The site on TcyN, a bacterial L-cystine import ATP-binding protein, poses a mixed chemical problem. Aliphatic and aromatic side chains lie among polar and charged ones, so a binder has to cover greasy surface without leaving buried polar groups unpaired. The binder here is a 126-residue nanobody. All structures and outcomes below are computed, not measured.

Target: MLELKNIHKSFGEREILSGVNLKLEKGNVYTLMGANGSGKTTLFNIITNFLKADKGAVFFKKKRIDNLSPVTINSLGITRTFQNLRLIEGLTVKENILLAFKGNKGEKIWNALLPGIFLKDDKNSFEQKANEIIRKVFLDDVAESNAGEISYGQQKLLTLGCCLANDADLLLLDEPVAGINPIYWGKIITIINEVKAVGKTILLIEHHADFIKTISDALLFLNDGTLNIFDDYNQLRNNPQAQEAYL

Starting nanobody: EVQLVESGGGLVQPGGSLRLSCAASGRTISDLNMAWFRQAPGQEREFVAGILASRGVTLYADSVRGRFTNSRDNSKNTLYLQMNSLRAEDTAVYYCAAEDVPYVFYYDEPFFYDYWGQGTLVTVSS

This is the structural model for those sequences.
Amino acid sequence: MLELKNIHKSFGEREILSGVNLKLEKGNVYTLMGANGSGKTTLFNIITNFLKADKGAVFFKKKRIDNLSPVTINSLGITRTFQNLRLIEGLTVKENILLAFKGNKGEKIWNALLPGIFLKDDKNSFEQKANEIIRKVFLDDVAESNAGEISYGQQKLLTLGCCLANDADLLLLDEPVAGINPIYWGKIITIINEVKAVGKTILLIEHHADFIKTISDALLFLNDGTLNIFDDYNQLRNNPQAQEAYL
Amino acid sequence: EVQLVESGGGLVQPGGSLRLSCAASGRTISDLNMAWFRQAPGQEREFVAGILASRGVTLYADSVRGRFTNSRDNSKNTLYLQMNSLRAEDTAVYYCAAEDVPYVFYYDEPFFYDYWGQGTLVTVSS
Repeated sequence: MLELKNIHKSFGEREILSGVNLKLEKGNVYTLMGANGSGKTTLFNIITNFLKADKGAVFFKKKRIDNLSPVTINSLGITRTFQNLRLIEGLTVKENILLAFKGNKGEKIWNALLPGIFLKDDKNSFEQKANEIIRKVFLDDVAESNAGEISYGQQKLLTLGCCLANDADLLLLDEPVAGINPIYWGKIITIINEVKAVGKTILLIEHHADFIKTISDALLFLNDGTLNIFDDYNQLRNNPQAQEAYL
Repeated sequence: EVQLVESGGGLVQPGGSLRLSCAASGRTISDLNMAWFRQAPGQEREFVAGILASRGVTLYADSVRGRFTNSRDNSKNTLYLQMNSLRAEDTAVYYCAAEDVPYVFYYDEPFFYDYWGQGTLVTVSS
């Protein structure tokens, strides 16, 4: 699914990533852990080419992607969230989801070929899909509310809804439960499990042990510029380097 | 091919106002996601304000919210940035940018935009 080969990145004299190798298998949930400043967001930025690595290569479905634009990488099937949610606060919940669908801009080409009737059918189909996603992310009651007027927990759910609408094969989730009431954790776990059940791959950043234990198929620990993989949280807790650096 | 030409830059005192214009050709601006970016010497381009093709929704960086107003005139195919209460830190070259790709949630990143103007200089000094 995703492969990183020998990824290096420095900022001035500080080397953040020092030969990172990673291979993600299709259909699994991976949790990326590490102290603040260890390079977790840098790794997401390199995977999506928001930031260019100093050395190494990134492959997605055996295709080299580290020379492609972030927009092209998204079109190949990688979507991400950000620590700063990038919701369009002046649009409704439903409108944000509608904007996240692939092919939304294709309406102009179809309008030129089949004006009126085909456009109406496309909008009805996207609206039905949007309503389905709204139900899946537990936002039925606020579907017509502006995204800026709903709670932060509901905004986290909406961000996941936009990821579902984008229909990517790999989802990069940046702290999906950070700063929200734990009542939303169950909803987010449900969404993640449904995404996994249809064969999608998830790489997420989190630090809450109870959440991580519930959803992770494997753990990735980033420390001192290197990345180690663990089968579960107990294996991580028992590792001497992880105990010294993080736990 | 979309061409963008900015105008309206100049020297202004702190607290003053300027209106920037971005005249577009080659495409109708109501079909484009458009934005203003700015670049101070030695800095990277930073997002200032955007306007989405979808419903004309406007977006603002926190540093300019309440002071700058982004708008468009479809009859003139022109995007405007009204800048009020200008400060010394607003001194920069201002760029107009446009794109029409389907995934709009990268709207505040320079790489999102395929078309750029040449820029217009705004200097705020006493």

Numbering runs sequentially along each chain, without an antibody scheme. In the starting model, CDR3 makes most of the contacts, while CDR2 sits against target I88, L91 and E95. Each step mutates the incumbent, the best design so far.

## Step 1: Y103M

Y103M lowers predicted affinity relative to the incumbent. The CDR3 tyrosine packs against target N74, A100 and N166 and hydrogen-bonds to T79. Methionine has neither ring nor hydroxyl, which may explain the loss, though the variant yields no reliable pose to check.

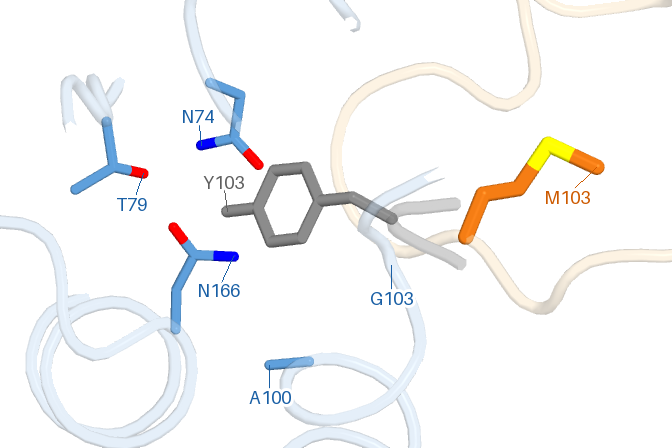
Y103M near target N74, T79, A100 and N166, with the old side chain gray, the new one orange and target residues blue. Throughout, dashed lines are the polar contacts of just the one model drawn; a bond that most other predictions lack is treated as absent in the text.

## Step 2: D100I

With D100I on the binder, computed affinity decreases. This CDR3 aspartate only grazes target K105, and the variant cannot be placed with confidence. So light a contact explains little, although losing a negative charge near a lysine could contribute.

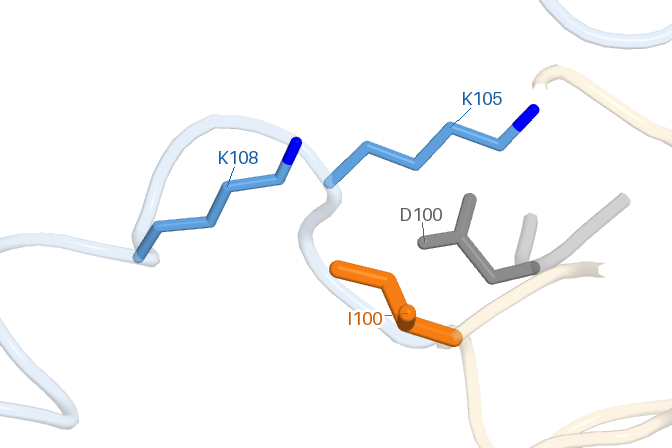
D100I with target K105 and K108.

## Step 3: Y103W

Here is what Y103W does: it reduces predicted affinity. Tryptophan keeps an aromatic ring but is bulkier, and no dependable pose emerges. Taken with methionine, this suggests that the position favors tyrosine's particular shape and its hydrogen bond to target T79.

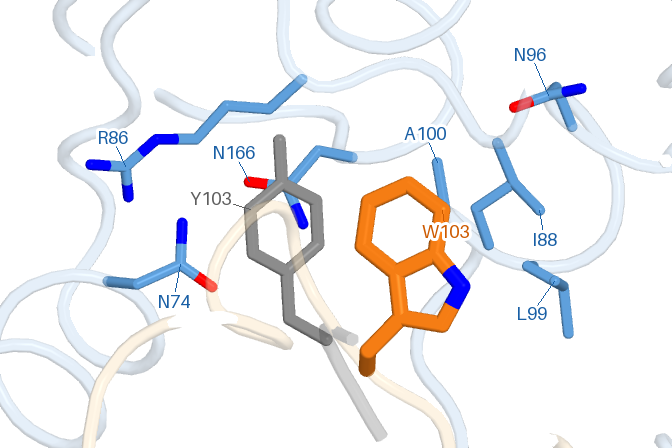
Y103W among target N74, L99, A100 and N166.

## Step 4: Y107P

Against the target, Y107P is predicted to perform far worse than the incumbent. The tyrosine only brushes target R86 and L87, so lost contacts hardly account for the drop. The variant's pose is uncertain, but proline removes a backbone NH and restricts the chain, and may distort CDR3.

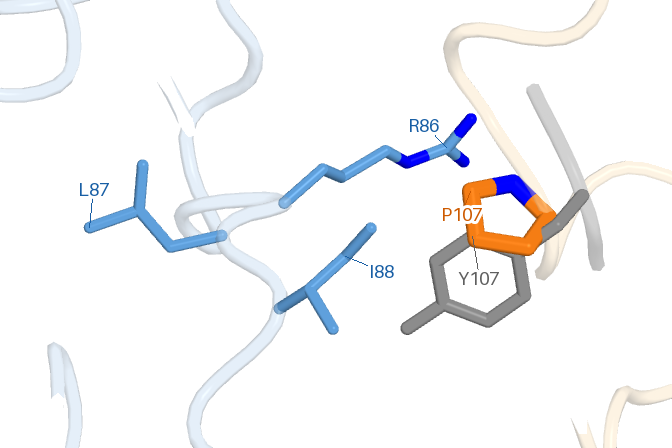
Y107P beside target R86, L87 and I88.

## Step 5: F105L

Consider F105L, which hurts modelled binding. The CDR3 phenylalanine rests on a hydrophobic patch formed by target I88, L99, A100 and C162. Leucine is also nonpolar but smaller and branched, so it probably fills the space less well. Its placement is unresolved.

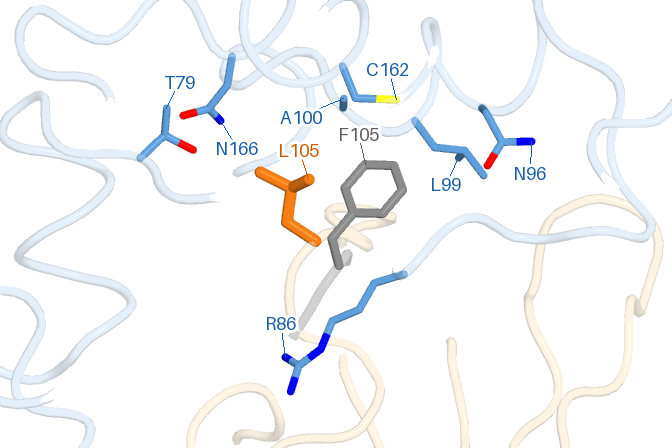
F105L with target L99, A100 and C162.

## Step 6: F105Y

With F105Y in place, the nanobody is expected to bind far worse. The only addition is a hydroxyl, on a ring that sits in nonpolar surroundings. No trustworthy pose results, but a crowded or unpaired polar group is a plausible cause.

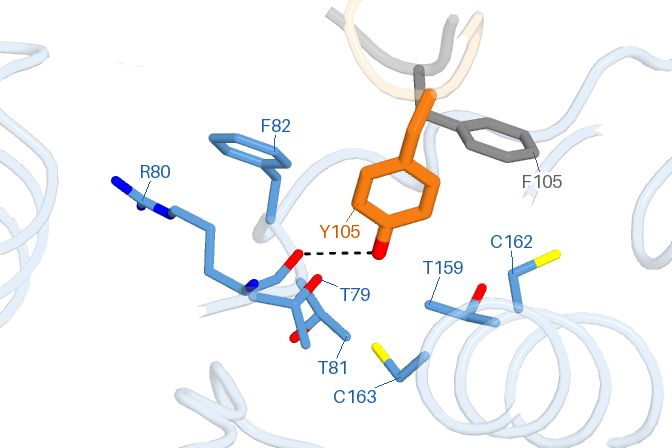
F105Y with target T79, T81, F82, T159 and C162.

## Step 7: Y106F

Y106F leaves predicted affinity greatly diminished. This CDR3 tyrosine packs against target F50, P70 and F82, contacts that phenylalanine could in principle keep. The hydroxyl appears to matter, yet the contacts do not show why, and the variant has no firm pose.

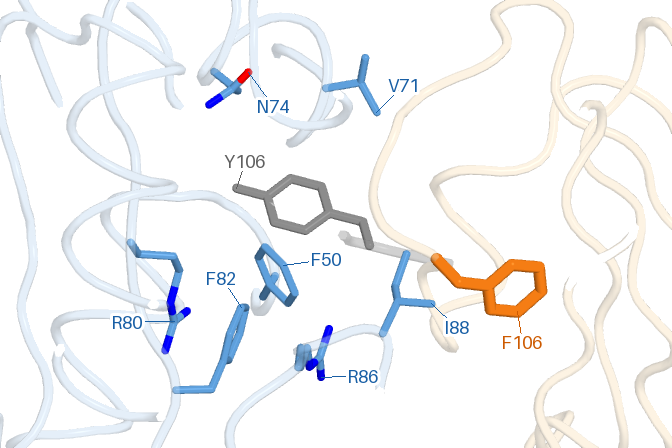
Y106F laid onto the earlier design's pose, with target F50, R80 and F82.

## Step 8: R55H

For the R55H variant, computed affinity falls below the incumbent's. The CDR2 arginine lies against target E95 and forms a salt bridge with it. Histidine is shorter and mostly neutral, so it likely forfeits that pairing, though the model cannot place this variant reliably.

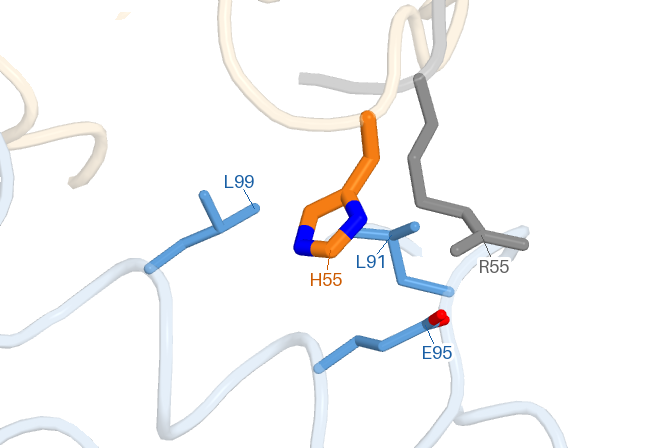
R55H near target L91, E95 and L99.

## Step 9: F105G

What F105G does is cut predicted affinity sharply, and the binding mode becomes uncertain. Glycine offers nothing to the target patch around L99 and C162, and it loosens the loop. The three replacements together suggest a need for a large, wholly nonpolar side chain.

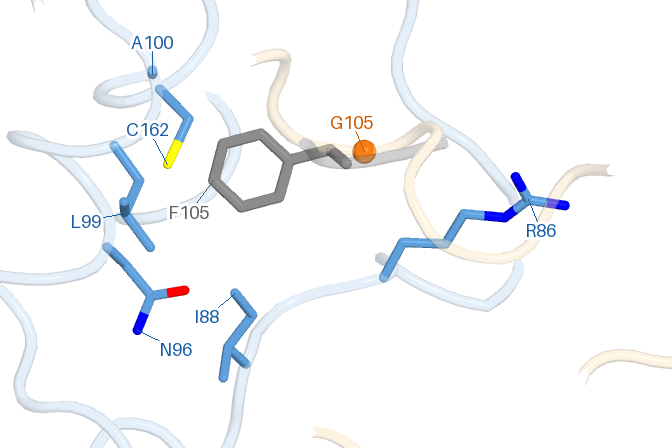
F105G with target I88, L99, A100 and C162.

## Step 10: L52V

The L52V variant is predicted to perform on par with the incumbent. Valine at this CDR2 position still packs against target I88, so a smaller aliphatic residue seems sufficient. Elsewhere, binder Y107 gains contact with target R86 and binder F111 with target V71, while binder Y106 loses target P70. The mutation is not kept, and the starting design remains the incumbent.

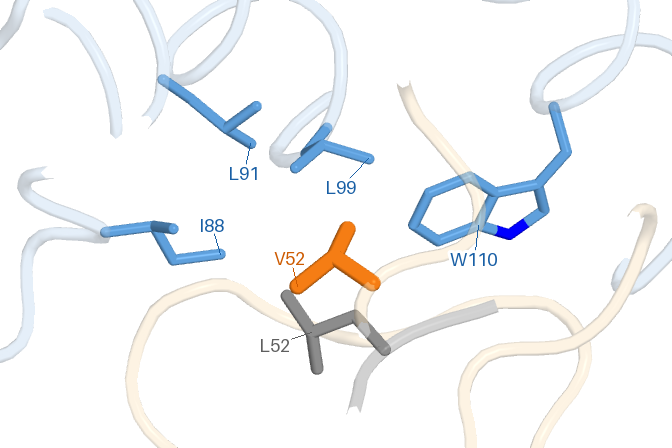
L52V beside target I88 and L91.

## Step 11: D108I

Take D108I, which weakens predicted binding. The CDR3 aspartate forms a salt bridge with target R86, as does binder E109. Isoleucine cannot pair with a charge, and the second acid apparently does not compensate. No convincing pose is found.

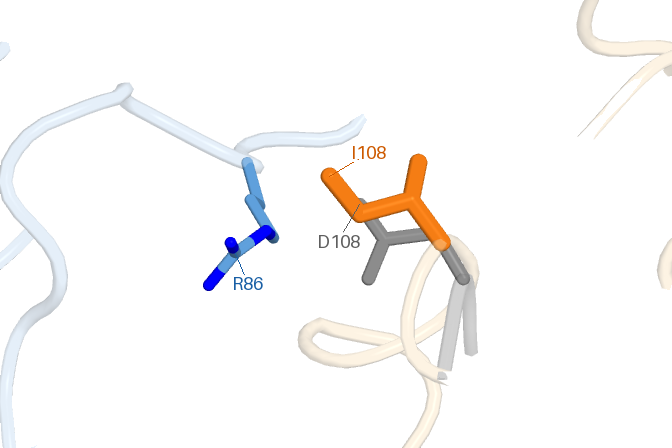
D108I next to target R86.

## Step 12: P102L

With P102L in place, the nanobody is expected to bind better, and this becomes the incumbent. Proline only skims target L99 and G103, whereas leucine packs against L99.

The pose also shifts. Binder V104 gains target A100 and N166, binder Y103 trades target N74 and N166 for V71, and binder Y106 loses target P70. The benefit may come from the added hydrophobic contact, from freeing the CDR3 backbone, or both.

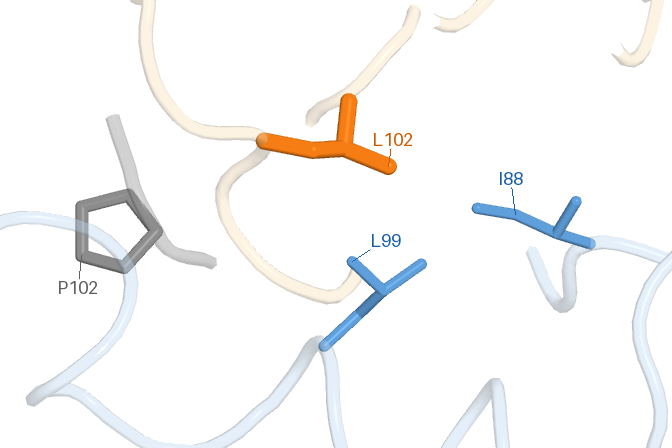
P102L with target I88 and L99, the old binder laid onto the new pose.

## Step 13: F105Y

On the P102L background, F105Y leaves predicted affinity far below the incumbent's. In the shifted pose, the phenylalanine lies against target T79, T81, F82, T159, C162 and C163. Despite the nearby threonines, tyrosine again gives no credible pose. The ring seems to sit too snugly to accept a hydroxyl.

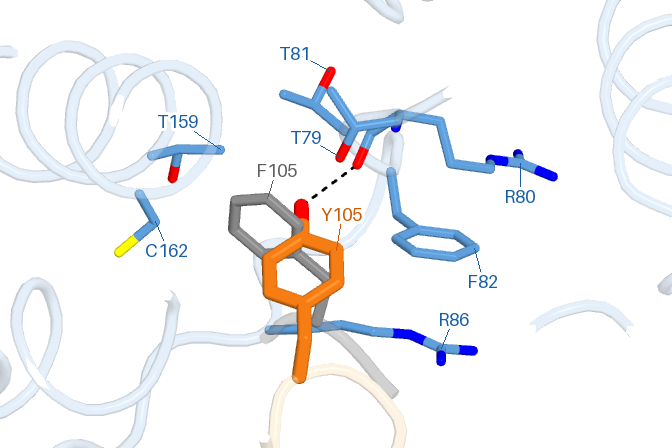
F105Y among target T79, T81, F82, T159 and C162.

## Step 14: S54I

With S54I on the binder, computed affinity increases, and the mutation joins P102L in the incumbent. The CDR2 serine has no steady contact, while isoleucine reaches target L91 and W110. Covering this nonpolar surface probably outweighs the contact that binder V104 loses with target N166.

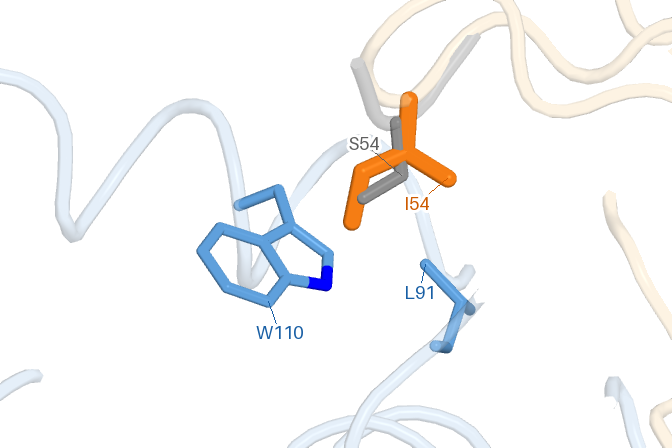
S54I with target L91 and W110.

## Step 15: Y107R

Here is the effect of Y107R: it raises predicted affinity, and it is carried forward. The tyrosine by now packs against target R86 and I88. Arginine keeps the packing on R86 and hydrogen-bonds to its backbone, although this brings two positive charges close. The neighboring binder acids D108 and E109 may soften the repulsion.

The pose shifts too. Binder E99 gains a salt bridge with target K105, binder L52 reaches target L91, and binder Y103 regains target N74. Binder F105 loses target T79 and T81, and binder Y106 loses a hydrogen bond to the target R80 backbone. The gain therefore cannot be assigned to the new hydrogen bond alone.

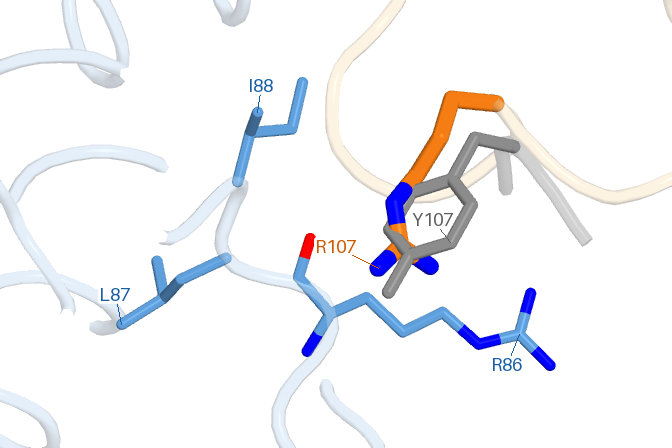
Y107R beside target R86, L87 and I88.

## Step 16: F111I

Against the target, F111I is predicted to perform far worse than the incumbent, and it is dropped. The CDR3 phenylalanine spans target F50, P70 and V71, while isoleucine only just reaches V71. Binder Y106 picks up target F82, but that seems a poor exchange for a broad aromatic contact.

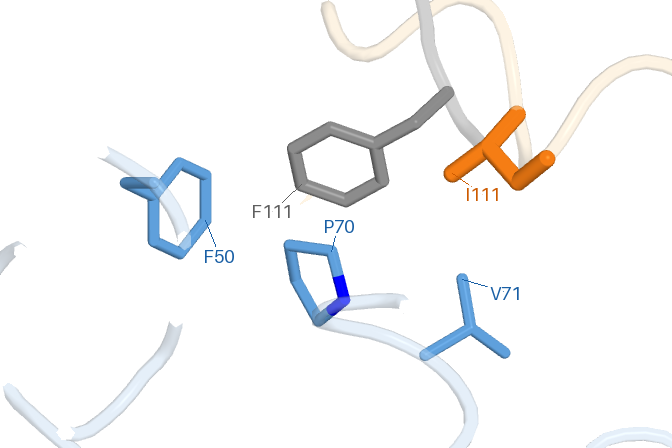
F111I with target F50, P70 and V71.

## The resulting design

The best design is S54I/P102L/Y107R. It is predicted to bind far better than the start, with a confidently modelled interface.

Final nanobody: EVQLVESGGGLVQPGGSLRLSCAASGRTISDLNMAWFRQAPGQEREFVAGILAIRGVTLYADSVRGRFTNSRDNSKNTLYLQMNSLRAEDTAVYYCAAEDVLYVFYRDEPFFYDYWGQGTLVTVSS

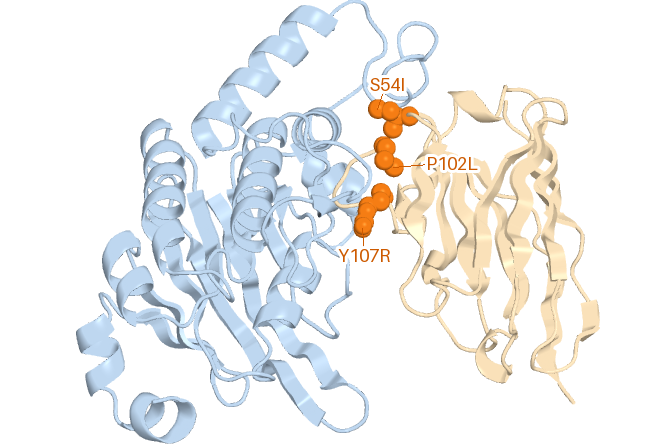
The whole final complex, with the target pale blue, the binder pale orange and the side chains that differ from the start as orange spheres.

## What the target wants

The predictions favor an aromatic CDR3 core. Binder Y103 pairs with target T79, binder F105 sits against target T159, C162 and C163, and binder Y106 and F111 cover target F50, P70 and V71. Aliphatic residues extend this core: binder L102 and V104 meet target L99, and binder I54 meets target L91, with leucine or valine serving at binder position 52.

Around the core, the models favor paired charges. Binder R55 meets target E95, binder D108 and E109 meet target R86, and binder E99 and D114 meet target K105, a pairing not tested by mutating either acid. Binder R107 is favored despite the like charge, possibly helped by its hydrogen bond to the target backbone.

On the binder, the predictions argue against proline at 107, isoleucine in place of D100 or D108, histidine at 55, and smaller nonaromatic residues at 103, 105 or 111. Even swaps between aromatics are disfavored: tryptophan at 103, adding a hydroxyl at 105 and removing one at 106 all reduce predicted binding.